A nanobody against endonuclease III: substitutions at the interface

The binder covers a patch of endonuclease III, a DNA repair enzyme that removes damaged bases, made of an extended loop and the parts of helices that lie beside it. The loop offers exposed backbone, nonpolar side chains and a few charges; the helices add more nonpolar surface. The binder is a nanobody, a single antibody domain that reaches its target mainly through three loops, CDR1, CDR2 and CDR3. Everything said here about structure and binding is the output of a structure prediction model; no assay has tested any of it.

The target sequence, which may be one domain of the enzyme: MVLSKKHARKVLEEIIALYPDAVPSLNFKNHFELLIAVILSAQTTDAAVNKVTPALFAAYPRPKDLAKADLKDLESYISQIGLYRNKAKFLKGCSQQLVEHYNGQIPQTRKELESLSGVGRKTANVVMSVGFGLPAFAVDTHVSRICKHHNIVKQTASPLEVEKRVTEVLPPEEWLPAHQALIYFGREVCHPKNPECQKYPQLYEFD

The starting nanobody: QVQLQESGGGLVQPGGSLRLSCAASGTDEFLYYLGWYRQAPGKERELVASIYTGGATRYAESVEGRFTISRDNVKNTLYLQMNSLKPEDTAMYYCRDLFRKSWGQGTQVTVSS

In silico complex, binder last:
Amino acid sequence: MVLSKKHARKVLEEIIALYPDAVPSLNFKNHFELLIAVILSAQTTDAAVNKVTPALFAAYPRPKDLAKADLKDLESYISQIGLYRNKAKFLKGCSQQLVEHYNGQIPQTRKELESLSGVGRKTANVVMSVGFGLPAFAVDTHVSRICKHHNIVKQTASPLEVEKRVTEVLPPEEWLPAHQALIYFGREVCHPKNPECQKYPQLYEFD
Amino acid sequence: QVQLQESGGGLVQPGGSLRLSCAASGTDEFLYYLGWYRQAPGKERELVASIYTGGATRYAESVEGRFTISRDNVKNTLYLQMNSLKPEDTAMYYCRDLFRKSWGQGTQVTVSS
């Protein structure tokens, strides 16, 4: 049974309170690095991405550098990453679009971000929220699983339905803290296999 | 590498106010999660307040209602407005980038009767 808006908010705020220092696990220095790292993180671990990005960003520090990259050379920097051939095409194509249409700057609207090669709704929401502090809420498998487990959404909810529900439940200033805390909670406590969520009985108060 | 420089500390009477500033520098870097920490003599460094790039804040229980953290993302500057100061607030105050885990050099706040 799905919780009321008020009770769902309280559960989410309790999870936020567990992780007051939550920060992204991906390494990046600027908006370009953030965008590239998030594209690379699709269907792979942040740890695997972090292993390749130091050398990658040293070779291609700006959009114009990746836009001109030889694909085989680019692939060699990211070959340990799953789907690396497609991701190399995305990085180059995305960077070409940044140079050609955005004067080498990272756009800030969801529509503009989603126009970029390799950028879907989740990536756009991460760049908007983490990169620019804009009101957006990204949904990954941790966020979706936890929201279902704690009856924030129905068990059949799509990622978009999870996004809508959380943004209805929480005020905009809590969306980024919630996203970060849910990821940490999902990694450390509410695992996909053998979840330990019951060690926090306050999260079940309204069941 | 982000460089953090605090200013605005000083000597103030109980009940007084101070405003701390922290200037951050770095050409292509942005600041994700910033905070103020403090360390009193003989004590461990503790969080005072923190603020995400989107404006969400957190405060230590001991300062809530008296201190206000804010940031100017255009100037890359972090602020701490400290009102109703108490002798217990006497400490070295540090600016921190919580994402990069870097520290400023600190600014002394002394609340003296």

Residues are numbered sequentially along each chain, not by an antibody scheme. On the target, the loop runs from Pro20 to Asn30, and the helical surface includes His31, Val130, Leu176 and Pro177. In the starting model, the binder's CDR1 placed Phe30 against Phe28, Asn30, His31 and Gly131, Tyr32 against Val23, Pro24, Val130 and Leu176, and Tyr33 near Asp21 and Val23. In CDR2, Tyr52 sat on Leu176 and Pro177, while Arg58 formed a salt bridge with Asp21. In CDR3, Phe99 met Val23, Pro24 and Phe28, and Arg100 hydrogen-bonded to the backbone of Lys29. Each round below changed the parent sequence, meaning the best predicted design up to that point.

Round 1 combined Tyr32Trp in CDR1 with Phe99Ile in CDR3. Tyr32 had rested on target residues Val23, Pro24, Val130 and Leu176, and Phe99 on Val23, Pro24 and Phe28. The double variant was expected to be a much weaker binder, so the parent sequence stayed as it was. The whole pose shifted: Trp32 now met Phe28 and Gly131, Ile99 kept only Pro24 and Phe28, and the binder's Phe30 lost several neighbors. The larger tryptophan may not have fitted the old site, but the two effects cannot be separated.

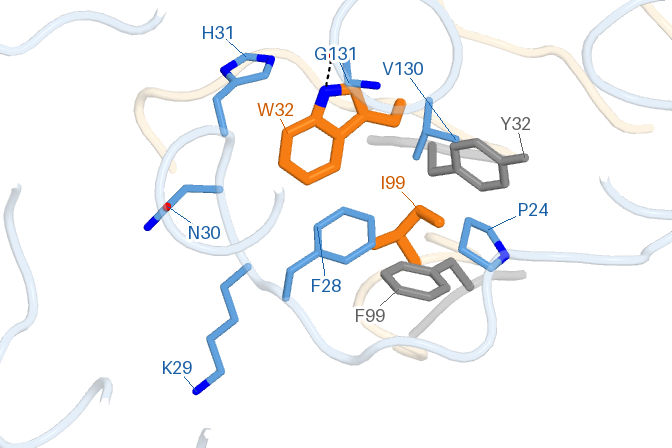
Tyr32Trp and Phe99Ile near target residues Pro24, Phe28, Lys29, Asn30, His31, Val130 and Gly131, with the old side chains in gray, the new ones in orange and the target in blue. Each close-up shows one of several predicted models, with close polar atoms joined by dashes; the text follows the consensus of the predictions, so the two can differ.

Round 2 paired Glu29Gln in CDR1 with Ala56Arg in CDR2. Glu29 had lain against the target's Lys29, and Ala56 against Pro177. The pair came out behind in the prediction, and neither substitution was kept. Gln29 had no lasting contact, whereas Arg56 gained a salt bridge with the target's Glu174. Tyr52 meanwhile lost its packing on Leu176. Losing the negative charge opposite Lys29 may have cost something, though the pair does not show which change mattered.

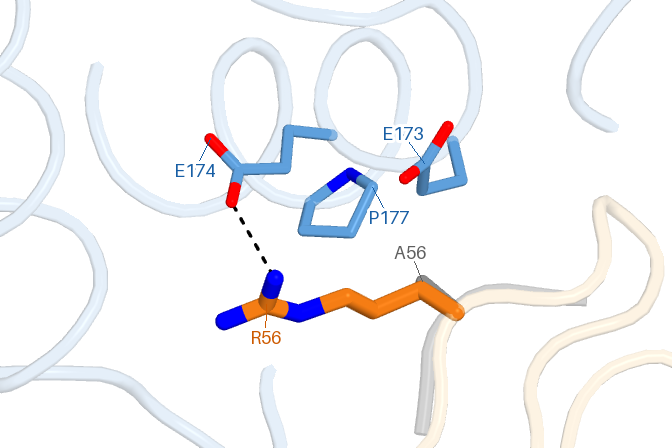
Ala56Arg beside target residues Glu173, Glu174 and Pro177.

Round 3 made one substitution, Tyr32Phe, which removes only a hydroxyl group. Tyr32 had packed on Val23, Pro24, Val130 and Leu176 without a hydrogen bond to the target. The phenylalanine variant was a better predicted binder and became the parent sequence. Phe32 kept all four neighbors and also reached Gln180. A likely reason is that a purely nonpolar ring suits this mostly nonpolar site better than one carrying an unpaired hydroxyl.

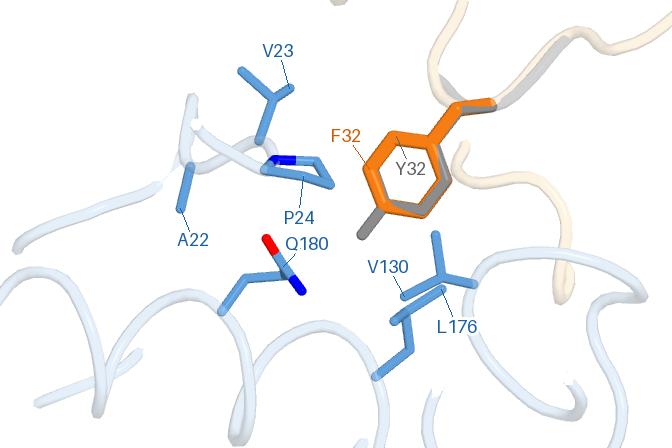
Tyr32Phe among target residues Ala22, Val23, Pro24, Val130, Leu176 and Gln180.

In round 4, Tyr33Glu put a negative charge in CDR1. Tyr33 had hydrogen-bonded to the backbone of the target's Pro20 and packed on Asp21 and Val23. The modelled interface deteriorated badly, and the parent sequence was unchanged. Glu33 came near only Ala22, and Tyr52 lost its hydrogen bond to that residue's backbone. Repulsion between Glu33 and the target's Asp21 probably contributed, along with the loss of the aromatic ring.

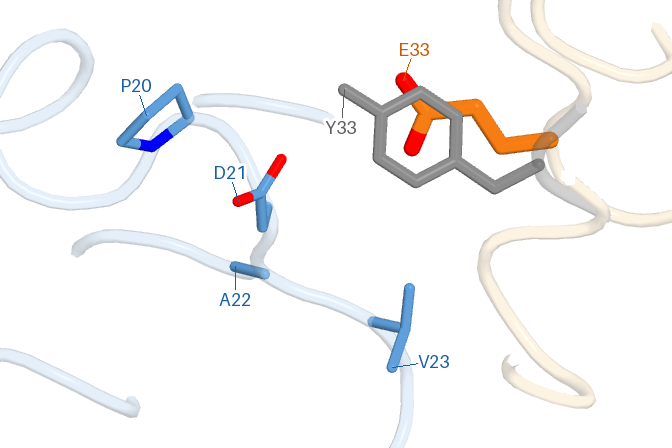
Tyr33Glu facing target residues Pro20, Asp21, Ala22 and Val23.

Round 5 turned to CDR2 with Thr53Ile. Thr53 had sat at the edge of the interface, making only slight contact with Ser129, Val130, Gly133 and Leu176. With isoleucine the modelled interface improved, and Thr53Ile joined the parent sequence. Ile53 packed on the target's Phe132 and Gly133, while a contact between Asp28 and Lys29 disappeared. The bulkier, fully nonpolar side chain probably buried more surface beside Phe132.

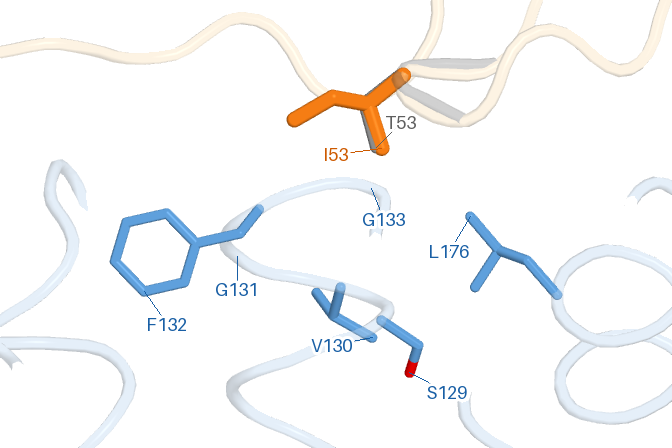
Thr53Ile next to target residues Ser129, Val130, Gly131, Phe132, Gly133 and Leu176.

Round 6 carried Ser50Thr in CDR2 and Phe99Lys in CDR3. Ser50 had no steady contact with the target; Phe99 packed on Val23, Pro24 and Phe28. Together they came out ahead in the prediction, and both were carried forward. Thr50 still did not touch the target. Lys99 kept the three neighbors of Phe99 and hydrogen-bonded to the backbone of Pro24 and Leu26. Those polar contacts may explain the gain, since the loop exposes backbone there, but a contribution from Ser50Thr cannot be excluded.

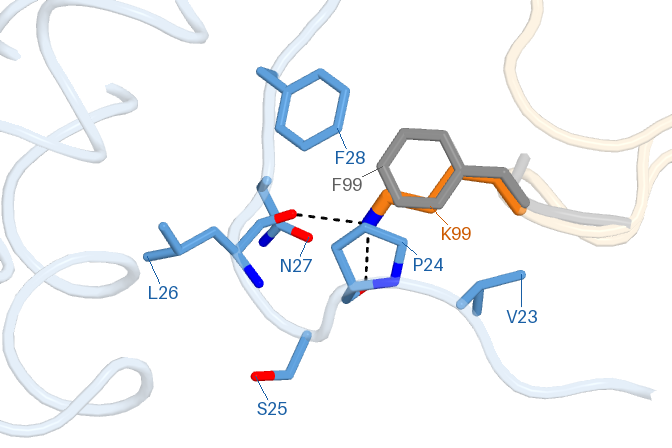
Phe99Lys along the target loop at Val23, Pro24, Ser25, Leu26, Asn27 and Phe28.

Round 7 joined Tyr52Val in CDR2 to Leu98Trp in CDR3. Tyr52 had hydrogen-bonded to the backbone of Ala22 and packed on Leu176 and Pro177, and Leu98 had rested on Asp21. The double variant was expected to be a far weaker binder, and the parent sequence was retained. The model did not settle on a reliable placement for it, so its contacts cannot be read and the two substitutions cannot be told apart here.

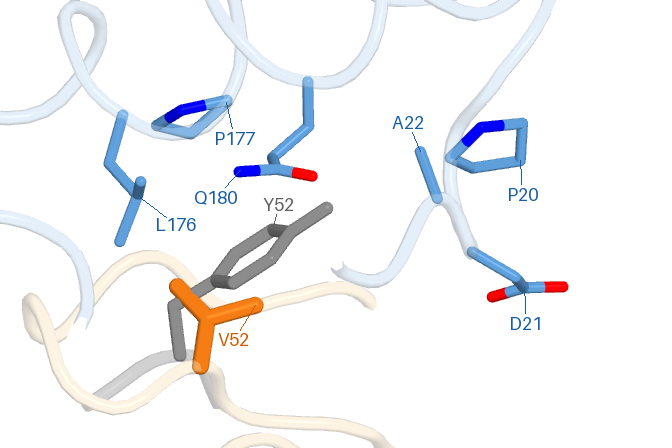
Tyr52Val close to target residues Pro20, Asp21, Ala22, Leu176, Pro177 and Gln180.

In round 8 two nonpolar side chains were shortened, Phe30Val in CDR1 and Ile53Val in CDR2. Phe30 had covered Phe28, Asn30, His31, Val130 and Gly131, and Ile53 had packed on Phe132 and Gly133. This pair proved a much poorer predicted binder and was dropped. Val30 held on to His31 alone, and Val53 made only light contact with the helical surface. Lost nonpolar bulk is the likely cause, although the share owed to each position is unknown.

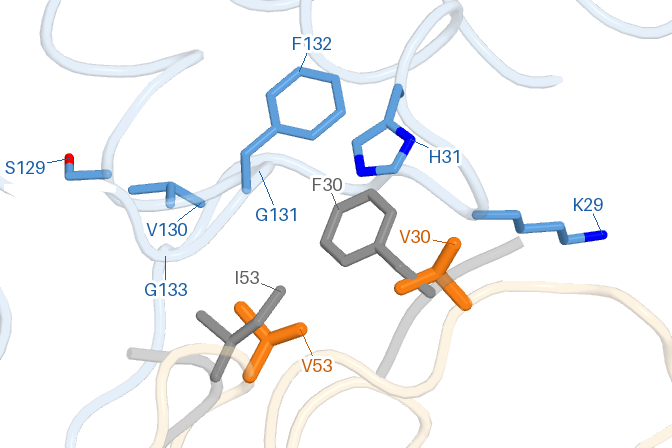
Phe30Val and Ile53Val with target residues Lys29, His31, Ser129, Val130, Gly131, Phe132 and Gly133.

Round 9 tested Asp28Glu, which lengthens a CDR1 side chain and keeps its charge. Asp28 had only grazed Lys29 and Asn30. Predicted binding was about level with that of the parent sequence, which therefore stayed in place. Glu28 still only skimmed Lys29. The neighboring Glu29 gained hydrogen bonds to Lys29 and His31, but Arg100 lost its bond to the backbone of Lys29. These gains and losses may simply have offset each other.

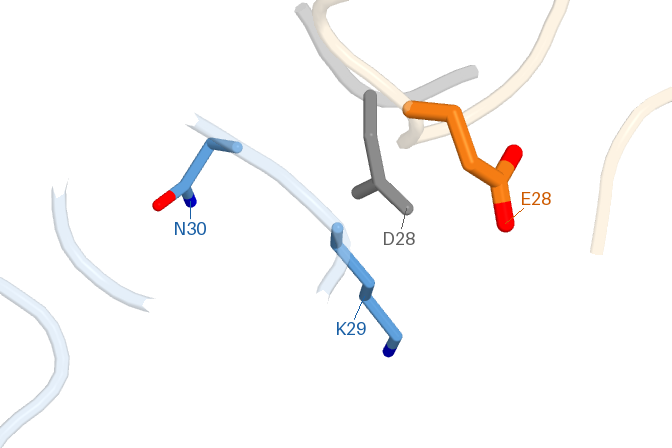
Asp28Glu near target residues Lys29 and Asn30.

Round 10 made Tyr52Val on its own. As before, the tyrosine supplied a hydrogen bond to the backbone of Ala22 and packing on Leu176 and Pro177. The single variant was expected to be a weaker binder, and Tyr52 was kept. Val52 made only a light contact with Leu176, probably because it is too small and has no polar group to replace the hydrogen bond. The drop was smaller than in round 7, which suggests that Leu98Trp added to the harm there.

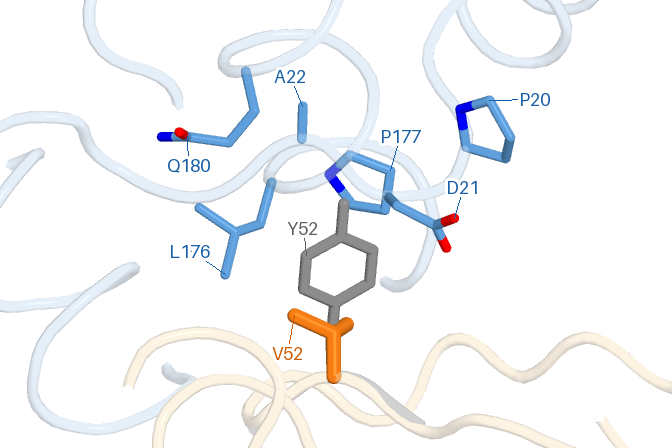
Tyr52Val, as a single substitution, by target residues Pro20, Asp21, Ala22, Leu176, Pro177 and Gln180.

Round 11 brought Gly54Phe in CDR2 together with Leu98Met in CDR3. Gly54 had made slight contact with Gly133 and Leu176, and Leu98 had packed on Asp21. The pair fell far behind in the prediction, leaving the parent sequence untouched. Again the model gave no dependable placement, so the contacts offer no explanation. A large ring in place of glycine may have been hard to fit, but Leu98Met was not tested separately.

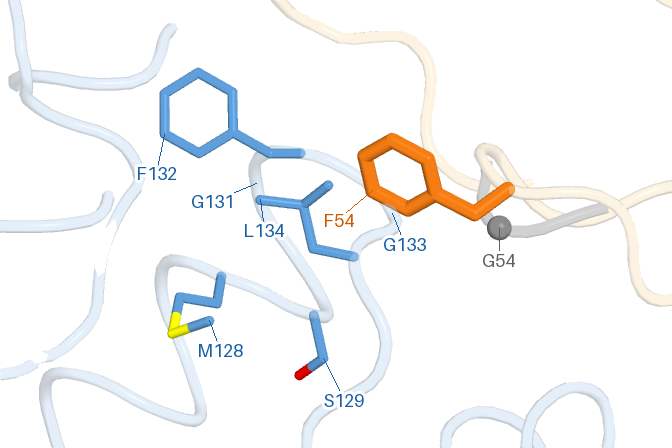
Gly54Phe laid onto the earlier design's pose, near target residues Met128, Ser129, Gly131, Phe132, Gly133 and Leu134.

Round 12 set Tyr33Arg in CDR1 alongside Gly54Tyr in CDR2. Tyr33 had bonded to the backbone of Pro20 and packed on Asp21 and Val23; Gly54 touched Gly133 and Leu176 only lightly. The modelled interface deteriorated sharply, and neither change was adopted. Yet Arg33 kept the old contacts and added a hydrogen bond to the backbone of Ala22, while Tyr54 bonded to the backbone of Ser129 and packed on Phe132 and Gly133. Phe30 and Phe32 each lost some packing, but the contacts as a whole do not account for so large a drop.

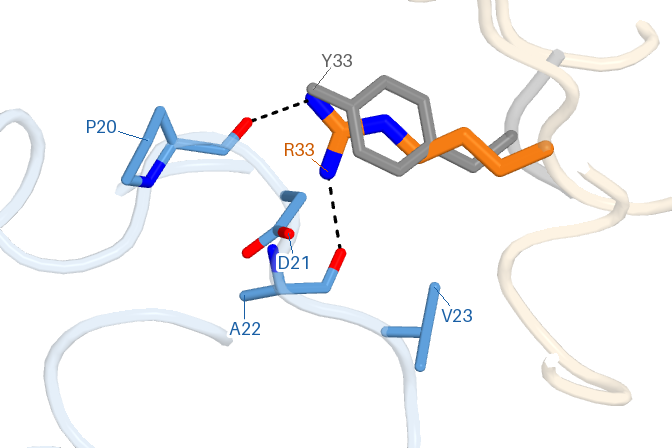
Tyr33Arg opposite target residues Pro20, Asp21, Ala22 and Val23.

Round 13 replaced the Phe30 ring with a branched side chain, Phe30Ile. Phe30 had packed on Phe28, Asn30, His31, Val130 and Gly131. The prediction showed no real difference, and the parent sequence kept its phenylalanine. Ile30 gave up Val130 but reached Leu34, and its backbone hydrogen-bonded to that of Lys29. Isoleucine seems nonpolar and large enough to fill most of the same space.

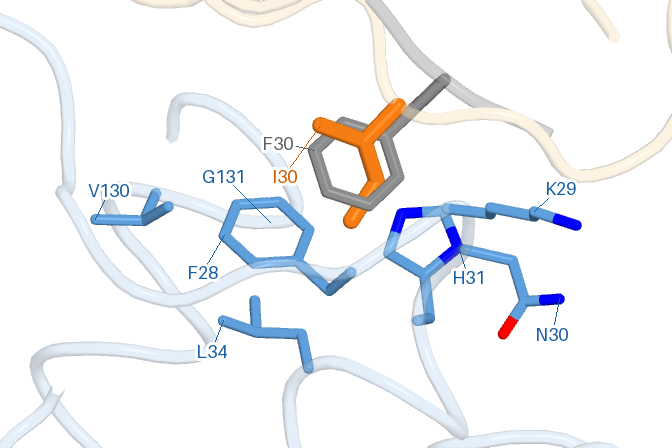
Phe30Ile against target residues Phe28, Lys29, Asn30, His31, Leu34, Val130 and Gly131.

Round 14 placed a charge at the same position with Phe30Lys. The phenylalanine's five neighbors were those listed in the previous round. The lysine variant was a far poorer predicted binder and was not kept. Lys30 retained only His31, and Phe32 moved away from Val23, Pro24 and Val130 toward Phe28, Asn30 and His31. A positive charge is a poor match for a nonpolar site, and the target's own Lys29 nearby may have made it worse.

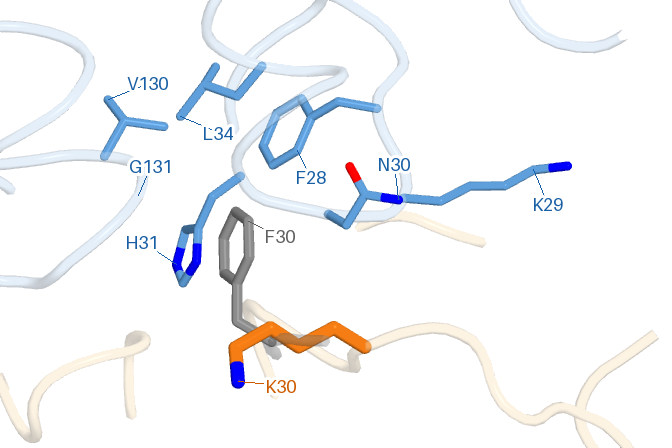
Phe30Lys around target residues Phe28, Lys29, Asn30, His31, Leu34, Val130 and Gly131.

Round 15 enlarged the ring at position 32 with Phe32Trp. Phe32 had packed on Val23, Pro24, Val130, Leu176 and Gln180. The tryptophan variant was expected to bind much more weakly, so Phe32 remained. Trp32 actually kept every neighbor, added Phe28 and hydrogen-bonded to the backbone of Val130. However, Ile53 lost Phe132 and Gly133, and Arg100 lost its bond to Lys29. The extra bulk may have disturbed the surrounding contacts.

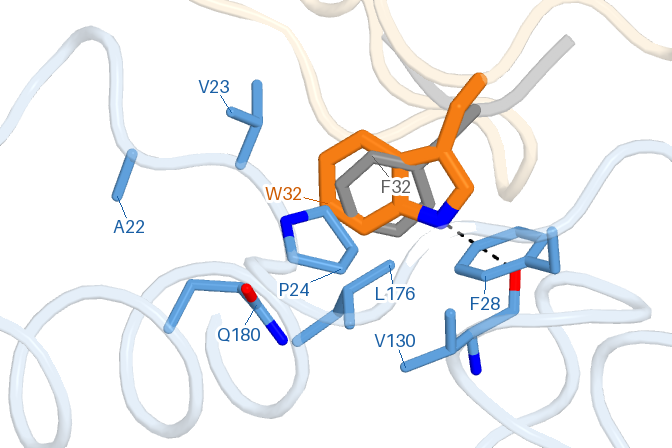
Phe32Trp with target residues Ala22, Val23, Pro24, Phe28, Val130, Leu176 and Gln180.

Round 16 introduced Tyr33Ile, removing both ring and hydroxyl from a residue that bonded to the backbone of Pro20 and packed on Asp21 and Val23. By a wide margin, it came out behind in the prediction, and Tyr33 was retained. Ile33 packed on Asp21 alone. An aliphatic side chain cannot supply the lost hydrogen bond, which is a plausible part of the cost.

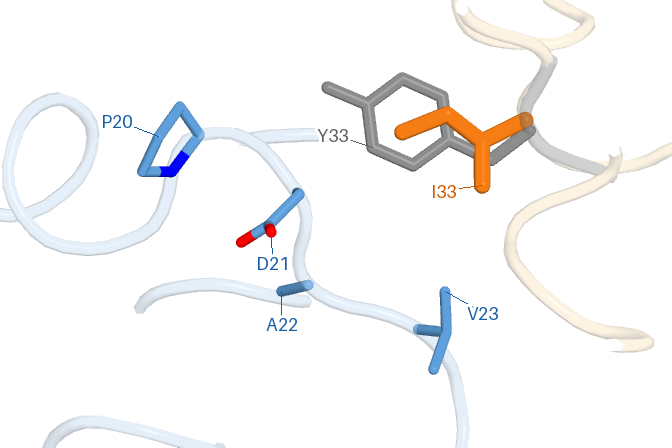
Tyr33Ile over target residues Pro20, Asp21, Ala22 and Val23.

Round 17 tried a small polar residue in CDR2, Tyr52Thr. Tyr52 had hydrogen-bonded to the backbone of Ala22 and packed on Leu176 and Pro177. The variant was a much poorer predicted binder, and the parent sequence stood. Thr52 only just touched Leu176, the pose shifted, and Phe32 left Val23 for Phe28, Asn30 and His31. Threonine has a hydroxyl but is probably too small to replace the tyrosine's broad contact.

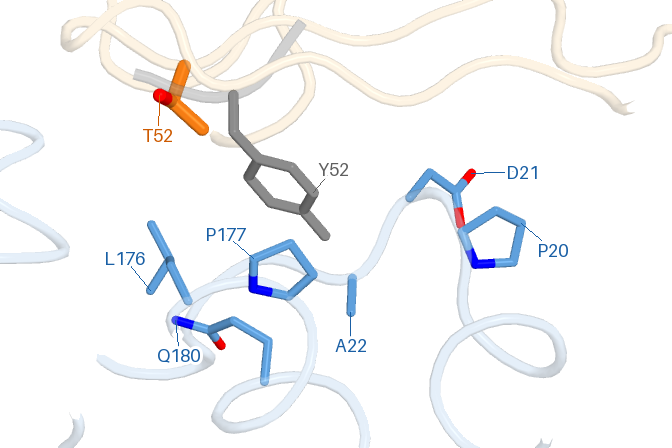
Tyr52Thr near target residues Pro20, Asp21, Ala22, Leu176, Pro177 and Gln180.

The best design overall was therefore the parent sequence left by round 6, which carries Ser50Thr, Thr53Ile, Tyr32Phe and Phe99Lys. It is predicted to bind far better than the starting nanobody, with a confidently modelled interface.

The best predicted design: QVQLQESGGGLVQPGGSLRLSCAASGTDEFLFYLGWYRQAPGKERELVATIYIGGATRYAESVEGRFTISRDNVKNTLYLQMNSLKPEDTAMYYCRDLKRKSWGQGTQVTVSS

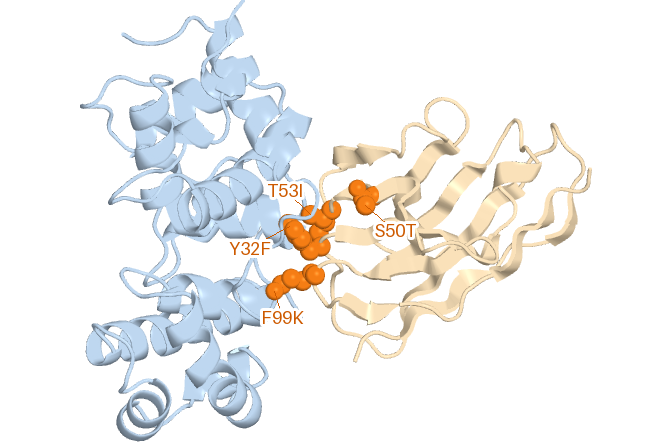
The whole complex of the final design, with the target in pale blue, the binder in pale orange and the side chains that differ from the start as orange spheres.

Taken together, the predictions favor a binder that sets nonpolar and aromatic side chains against the helices and uses polar groups to hold the loop. Position 32 favored phenylalanine over tyrosine, and tryptophan fared badly both times, once alongside another change. Position 30 needed nonpolar bulk: phenylalanine and isoleucine were about equal, lysine was much worse, and valine failed in a pair. At position 53, isoleucine improved on threonine beside Phe132 and Gly133; valine there was tried only in that same failed pair.

Tyrosine was the clear preference at positions 33 and 52, where it combined packing with a hydrogen bond to the target's backbone. Glutamate and isoleucine at 33 were both much worse, as was arginine in a pair, even though it kept the contacts. At 52, valine was worse and threonine much worse. In CDR3, lysine at 99 is a promising partner for the backbone of Pro24 and Leu26, though its benefit was never separated from that of Ser50Thr. Arg58, which pairs with Asp21, and Arg100, which holds the backbone of Lys29, were never varied, so their value is inferred from contacts alone.

The predictions advise against charge at position 30, a negative charge next to Asp21, and small side chains at position 52. Large residues at 54 and changes to Leu98 also call for caution, but they were tested only in combinations. Finally, a longer list of contacts did not guarantee a better prediction, as Phe32Trp showed, so a new contact is best weighed against what its neighbors lose.